# Substitutions in a nanobody against a Listeria DUF6877 protein

The target was a DUF6877 domain-containing protein from Listeria, possibly a single domain of it.

Target sequence: MSQPDYLAELEAISDKVPLVVLADVNNRINDWILSGGKATDNYVKQKVDYAKMWAEKGAKDSEQI

Starting nanobody (VHH), numbered sequentially along the chain: QLQLVESGGGLVQAGGSMRLSCAASGSIRIYAMGWHRQAPGKQRELVAAIIGGLTKYDDSVKGRFTISRDNTKNTVYLQMNSLKVEDTAVYYCARATDAMSAEAFYWGQGTQVTVSS

Modelled complex:
């Protein structure tokens, strides 16, 4: 049975995410889980998607001067 | 998927202490990690979870067990004190999906803890 693993997706790009963004996203996800949420919930997907946008922004910026 | 390898289990007398270790093959710093156990003839149950810097415990182990982790060593620990015969089980390290259920993304192979009276 396959489950979405948004945190694995986040780990895969974490070196491309600004540290303050990664910390904020991770803290929000941790609070979700502590409050009874699951790592497979759409809330977690939304936070990881936000981090991915920053990872893409960083890659695009490094291609330009 | 990270590989999770448990160690530190064995035979201990009731009232004794034991520390389990779980070595991960890579970074665990952003993951929720947990210890689960399965006693003979019973379903696997969540014992403890560590989520960021915060911990949650099953009521049956509160005050006796402590979960911790060292992210620089990619290792999770379970310190078990005041052990009871009822604590006898195979203990599994897991990458947890939540802090409430016995669900996990994946598990280690388990380490046997046997508490004798």

All structures and binding effects described here, however plausible, were predicted rather than measured.

## Round 1: Ile51→Asp

The predicted interaction of the Ile51→Asp variant lost much of its strength against the starting design, which served as the baseline. Ile51, in CDR2, had packed against the target's helical residues Asn30, Ile33 and Leu34, whereas the variant could not be placed reliably. A short, charged side chain probably suited this largely nonpolar patch poorly.

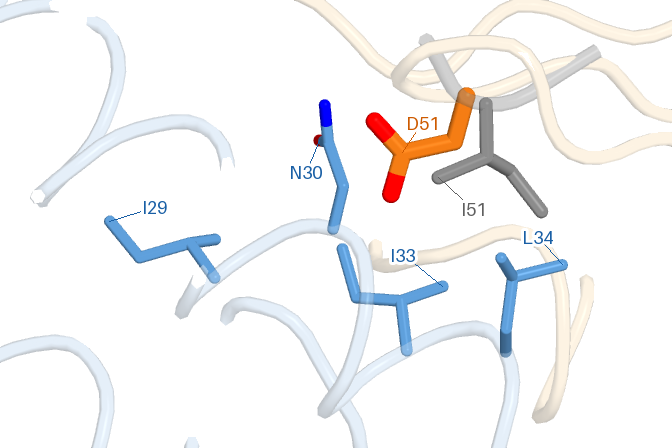
Ile51→Asp laid onto the baseline pose, with the old side chain gray, the new one orange, and target Ile29, Asn30, Ile33 and Leu34 blue. These views use one predicted model apiece and draw its polar contacts as dashes; a bond that most other predictions lack is treated as absent in the text.

## Round 2: Phe105→Tyr

By the model's reckoning, the Phe105→Tyr variant was a far weaker binder than the baseline. Phe105, in CDR3, had rested among target Gln3, Asp5, Ala39 and Thr40, and no dependable pose emerged with tyrosine. Since the only addition was a hydroxyl, the site may have lacked room or a hydrogen-bond partner at the ring's tip.

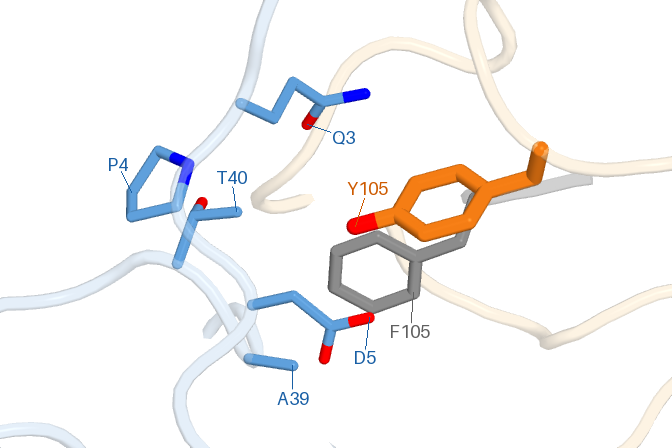
Phe105→Tyr laid onto the baseline pose, with target Gln3, Pro4, Asp5, Ala39 and Thr40.

## Round 3: Tyr31→Arg

Modeling suggested that Tyr31→Arg greatly loosened binding versus the baseline. The CDR1 tyrosine had lain against target Leu7 and Glu11, but arginine left the binder's position uncertain. Although arginine could in principle pair with the glutamate, a broad ring against the helix apparently mattered more.

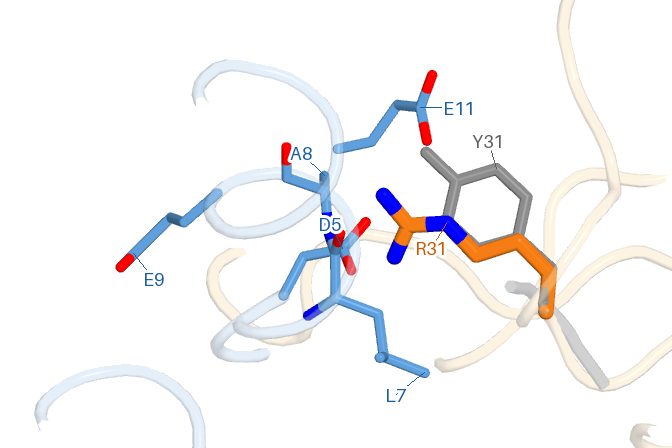
Tyr31→Arg laid onto the baseline pose, with target Asp5, Leu7, Ala8, Glu9 and Glu11.

## Round 4: Ala99→Ile

Our calculations indicated that Ala99→Ile disfavored complex formation relative to the baseline. In CDR3, alanine had only grazed target Ile33, while isoleucine packed against both Ile33 and Leu34. However, binder Ile30 lost its backbone hydrogen bond to target Asn26, so the added bulk may have disturbed the fit elsewhere.

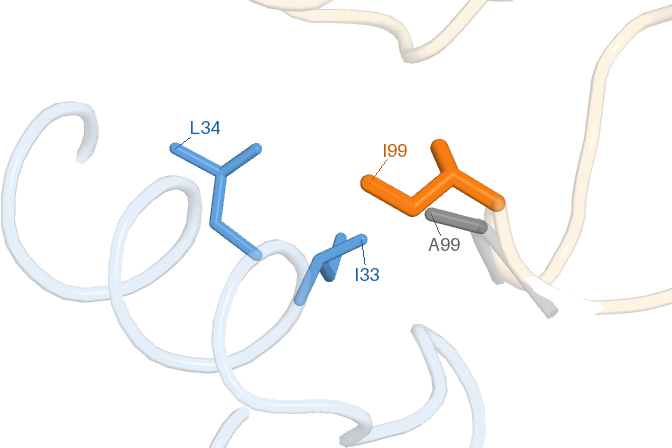
Ala99→Ile with target Ile33 and Leu34.

## Round 5: Leu54→Asn

In the Leu54→Asn variant, predicted recognition of the target was far poorer than in the baseline. Leu54, in CDR2, had leaned on target Leu34, and the variant found no convincing pose. Asparagine's short, polar side chain probably offered too little aliphatic surface to that leucine.

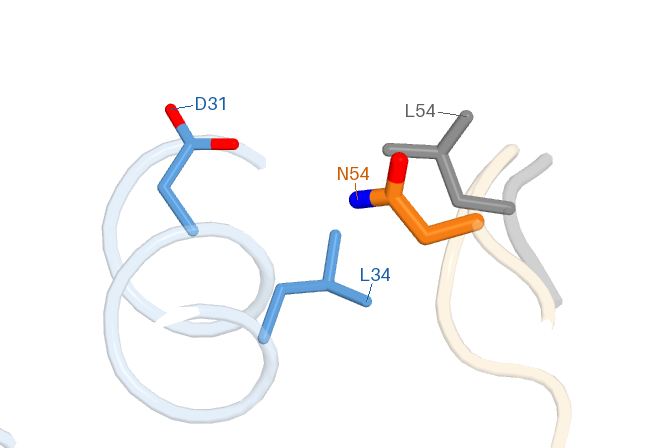
Leu54→Asn laid onto the baseline pose, with target Asp31 and Leu34.

## Round 6: Thr97→Glu

The computed interaction of the Thr97→Glu variant fell far below the baseline in strength. Thr97, in CDR3, had shared a backbone-to-backbone hydrogen bond with target Ala39, and with glutamate the complex was poorly defined. Glutamate has the same backbone groups, so its length or charge was the likelier problem where the chains ran so close.

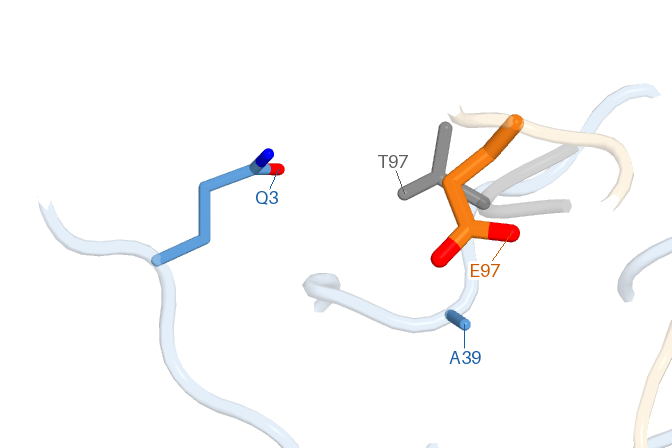
Thr97→Glu laid onto the baseline pose, with target Gln3 and Ala39.

## Round 7: Arg95→His

The model rated the Arg95→His variant a much weaker binder than the baseline. Arg95, in CDR3, had formed a salt bridge with target Asp5, while histidine gave no trustworthy arrangement. Being shorter and mostly uncharged at neutral pH, it presumably could not sustain that pairing.

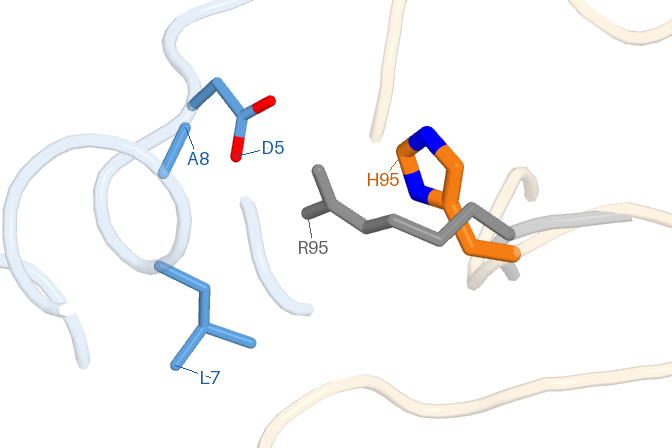
Arg95→His laid onto the baseline pose, with target Asp5, Leu7 and Ala8.

## Round 8: Gly52→Thr

Modeling suggested that Gly52→Thr sharply loosened binding versus the baseline. The CDR2 glycine had just brushed target Asn30, and the variant could not be positioned with confidence. A branched side chain may have crowded the helix or strained a loop shape that glycine allowed.

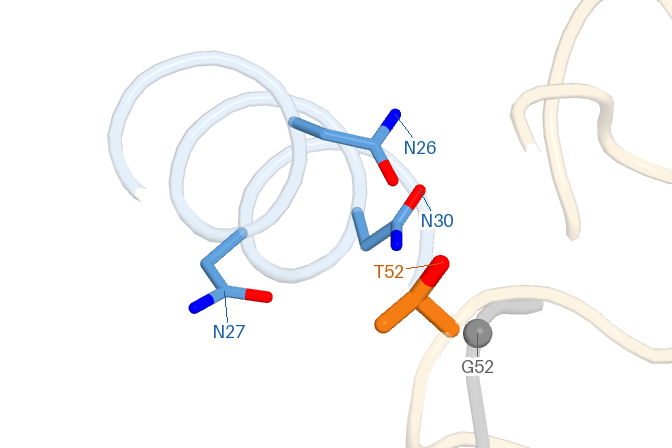
Gly52→Thr laid onto the baseline pose, with target Asn26, Asn27 and Asn30.

## Round 9: Ile51→Leu/Met100→Phe

Our calculations indicated that Ile51→Leu/Met100→Phe strongly disfavored complex formation, leaving the starting design as the baseline. Ile51 had contacted target Asn30, Ile33 and Leu34, and Met100, in CDR3, had covered target Gly36. The variant had no reliable pose. Both substitutions preserved nonpolar character, which pointed to a problem of shape, but neither could be blamed individually.

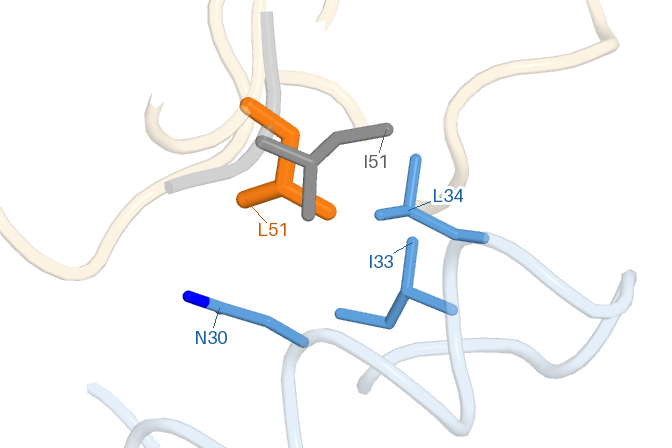
Ile51→Leu with target Asn30, Ile33 and Leu34.

## Round 10: Ile30→Leu

In the Ile30→Leu variant, predicted recognition of the target was better, and this became the baseline. The CDR1 residue kept its packing against target Leu10, Glu11 and Asn26 and its backbone hydrogen bond to Asn26, but exchanged contact with Leu7 for Leu22. Branching one carbon farther from the backbone may have fitted the space between the target's helices better.

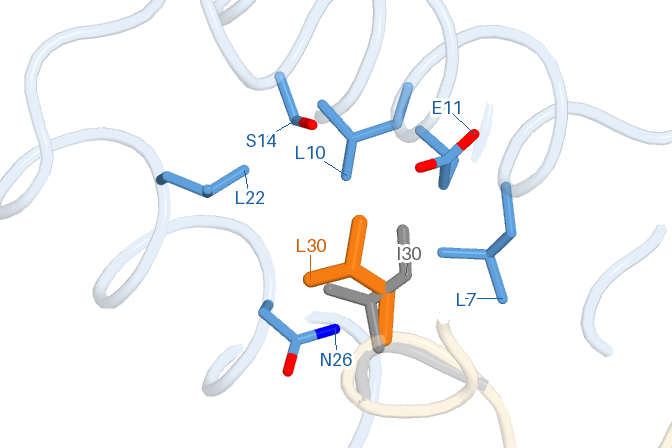
Ile30→Leu with target Leu7, Leu10, Glu11, Ser14, Leu22 and Asn26.

## Round 11: Leu54→Lys

The modeled interaction of the Leu54→Lys variant gained strength over the baseline, and Lys54 was carried forward with Leu30. Like leucine, lysine packed against target Leu34. Its methylene chain plausibly supplied the aliphatic surface that asparagine lacked while leaving the charge in water, though no new contact explained the gain.

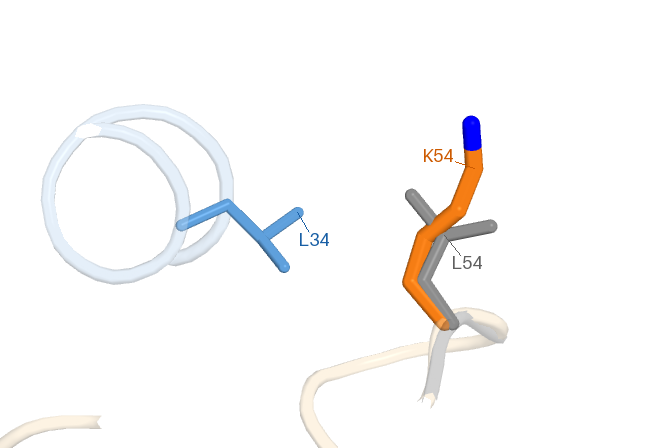
Leu54→Lys with target Leu34.

## Round 12: Ser27→Gly

By the model's reckoning, the Ser27→Gly variant was a weaker binder than the baseline. Serine had lightly touched target Glu11, whereas glycine made no persistent contact, and binder Tyr31 lost the packing it had by then acquired against target Ala8. Extra flexibility in CDR1 may have unsettled the ring.

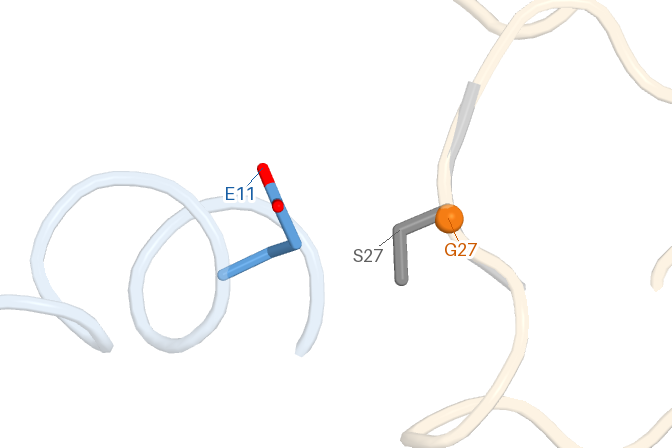
Ser27→Gly with target Glu11.

## Round 13: Lys54→Phe

Modeling suggested that Lys54→Phe greatly loosened binding versus the baseline. Lysine had lain along target Leu34, but phenylalanine produced no credible pose. Nonpolar character alone was evidently insufficient: the four residues tried here suggested a preference for a flexible aliphatic chain over a rigid ring or short amide.

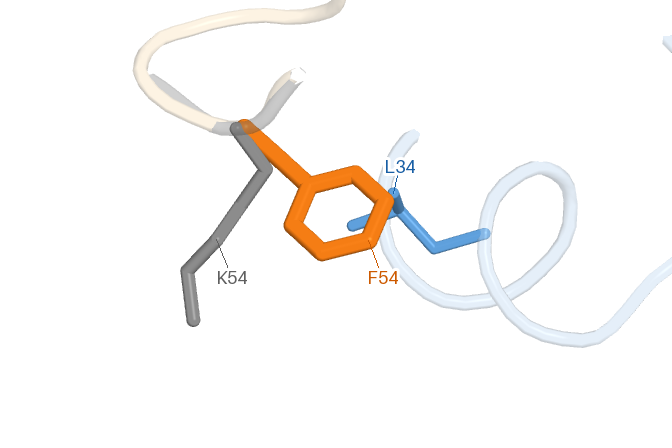
Lys54→Phe laid onto the baseline pose, with target Leu34.

## Round 14: Tyr31→Asn/Ile51→Ala

Our calculations indicated that Tyr31→Asn/Ile51→Ala heavily disfavored complex formation relative to the baseline. Tyr31 had covered target Leu7 and Ala8, and Ile51 had met target Asn30, Ile33 and Leu34. With both side chains shortened, the binder's placement became uncertain. Lost packing surface was the likely cause, although the share of each substitution was unknown.

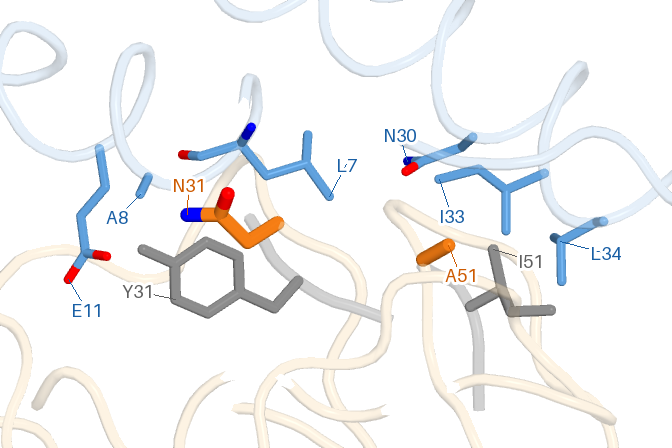
Tyr31→Asn/Ile51→Ala with target Leu7, Ala8, Glu11, Asn30, Ile33 and Leu34.

## Round 15: Ala32→Ile

In the Ala32→Ile variant, predicted recognition of the target was about the same, and the baseline was retained. This CDR1 position went from skimming target Ile33 to packing against it, and binder Tyr31 regained contact with target Glu11. Binder Leu30, however, lost its backbone hydrogen bond to target Asn26, which may have offset those gains.

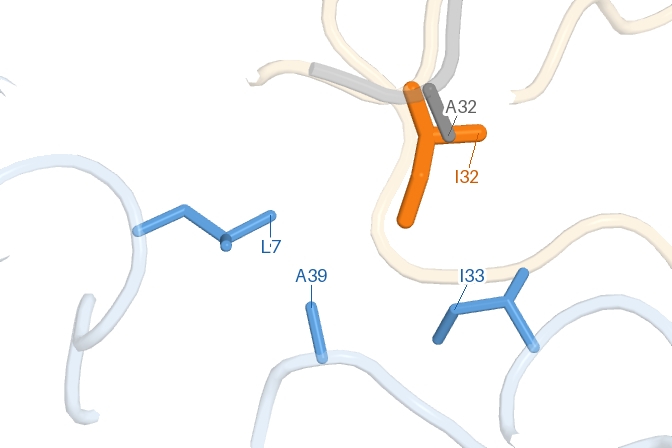
Ala32→Ile with target Leu7, Ile33 and Ala39.

## Round 16: Ser27→Ala/Lys56→Leu

The predicted interaction of the Ser27→Ala/Lys56→Leu variant lost a great deal of strength against the baseline. Ser27 had grazed target Glu11, and Lys56, in CDR2, had grazed target Leu34. In the variant the pose shifted, with Leu56 against target Leu19 and Ala27 making no lasting contact.

Binder Tyr31 also left target Ala8, and binder Glu103 lost its salt bridge to target Lys38. The new leucine may have drawn the binder toward a different nonpolar patch, but neither substitution was tested alone.

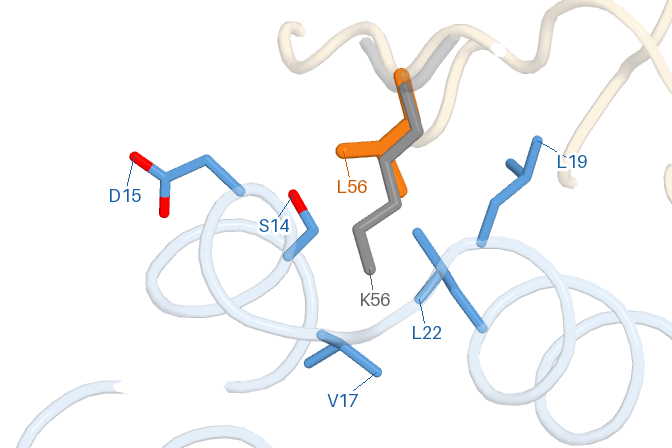
Lys56→Leu with the old binder laid onto the new pose, showing target Ser14, Asp15, Val17, Leu19 and Leu22.

## Round 17: Lys56→Arg

By the model's reckoning, the Lys56→Arg variant was about as good a binder as the baseline, and it was not carried forward. Arginine packed against target Leu34, which lysine had only brushed. The side chain remained long and positive, and the closer contact apparently added little.

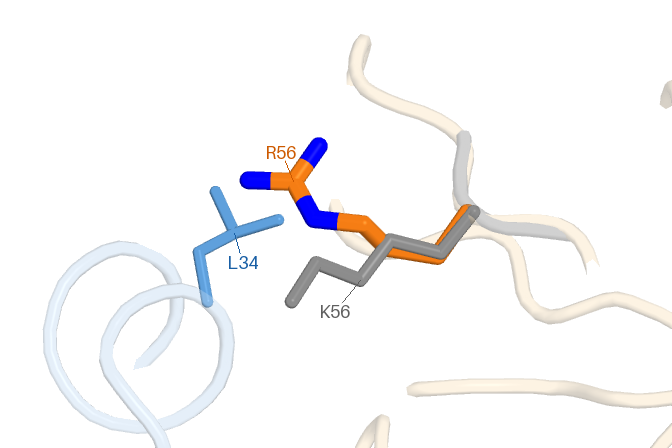
Lys56→Arg with target Leu34.

## Round 18: Arg29→Ser/Ala32→Ile

The modeled complex suggested that Arg29→Ser/Ala32→Ile tightened binding versus the baseline, and both substitutions were kept. In CDR1, Arg29 had formed a salt bridge with target Glu11 and a hydrogen bond to target Ser14, while serine made no consistent contact. As in round 15, Ile32 packed against target Ile33 and binder Tyr31 reached target Glu11. Binder Leu30 lost both its contact with target Leu22 and its backbone hydrogen bond to Asn26.

Because Ala32→Ile alone had been neutral, Arg29→Ser appeared to make the difference, at least alongside Ile32. The contacts did not explain why giving up those interactions helped.

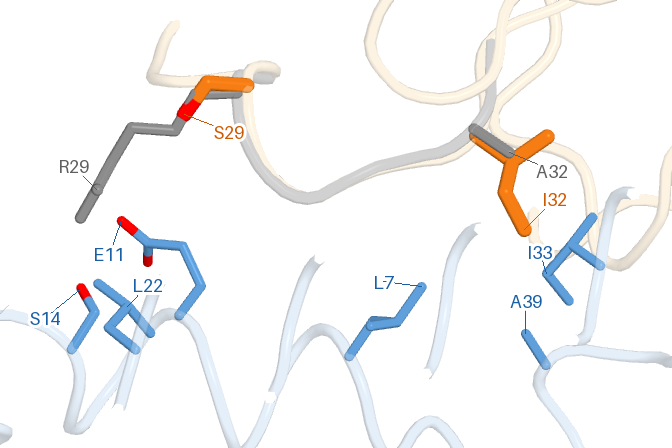
Arg29→Ser/Ala32→Ile with target Leu7, Glu11, Ser14, Leu22, Ile33 and Ala39.

## Arg29→Ser/Ile30→Leu/Ala32→Ile/Leu54→Lys combined

The best design overall carried these four substitutions. It was predicted to bind far better than the starting nanobody, through a confidently modeled interface.

Final sequence: QLQLVESGGGLVQAGGSMRLSCAASGSISLYIMGWHRQAPGKQRELVAAIIGGKTKYDDSVKGRFTISRDNTKNTVYLQMNSLKVEDTAVYYCARATDAMSAEAFYWGQGTQVTVSS

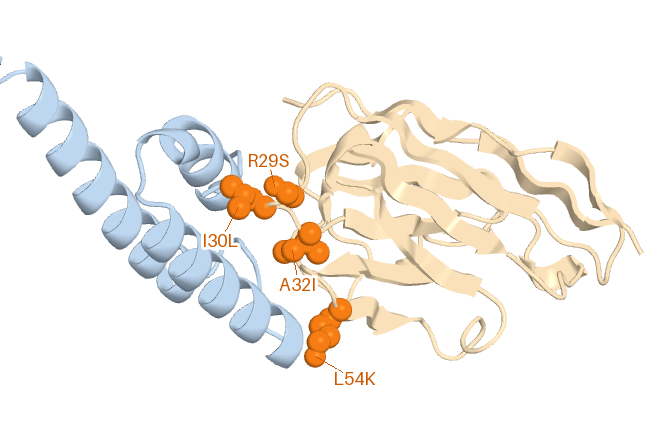
The whole final complex, with the target pale blue, the binder pale orange and the side chains that differ from the start as orange spheres.

## What the predictions favored for this target

The predictions favored closely fitted packing by CDR1 and CDR2 against the target's helices. In CDR1, this meant leucine at 30 against target Leu10, Glu11 and Asn26, and tyrosine at 31 over target Leu7, Ala8 and Glu11. A small serine at 29 was preferred when paired with isoleucine at 32, which met target Ile33. In CDR2, the preferences were isoleucine at 51 against target Asn30, Ile33 and Leu34, glycine at 52, and a flexible aliphatic chain at 54, best supplied by lysine. Lysine and arginine served about equally at 56.

In CDR3, the favored design kept the long, positive Arg95 paired with target Asp5, the compact Thr97 beside the backbone of target Ala39, and the plain ring of Phe105 against target Asp5, Ala39 and Thr40. Binder Asp98 and Met100 rested on target Lys38 and Gly36, respectively, though neither was varied alone.

The predictions argued against acidic residues at 51 or 97, glycine at 27, arginine at 31, threonine at 52, asparagine or phenylalanine at 54, histidine at 95, isoleucine at 99 and tyrosine at 105. Adding contact at a single position did not reliably improve predicted binding, so a substitution was best judged by its effect on the whole interface.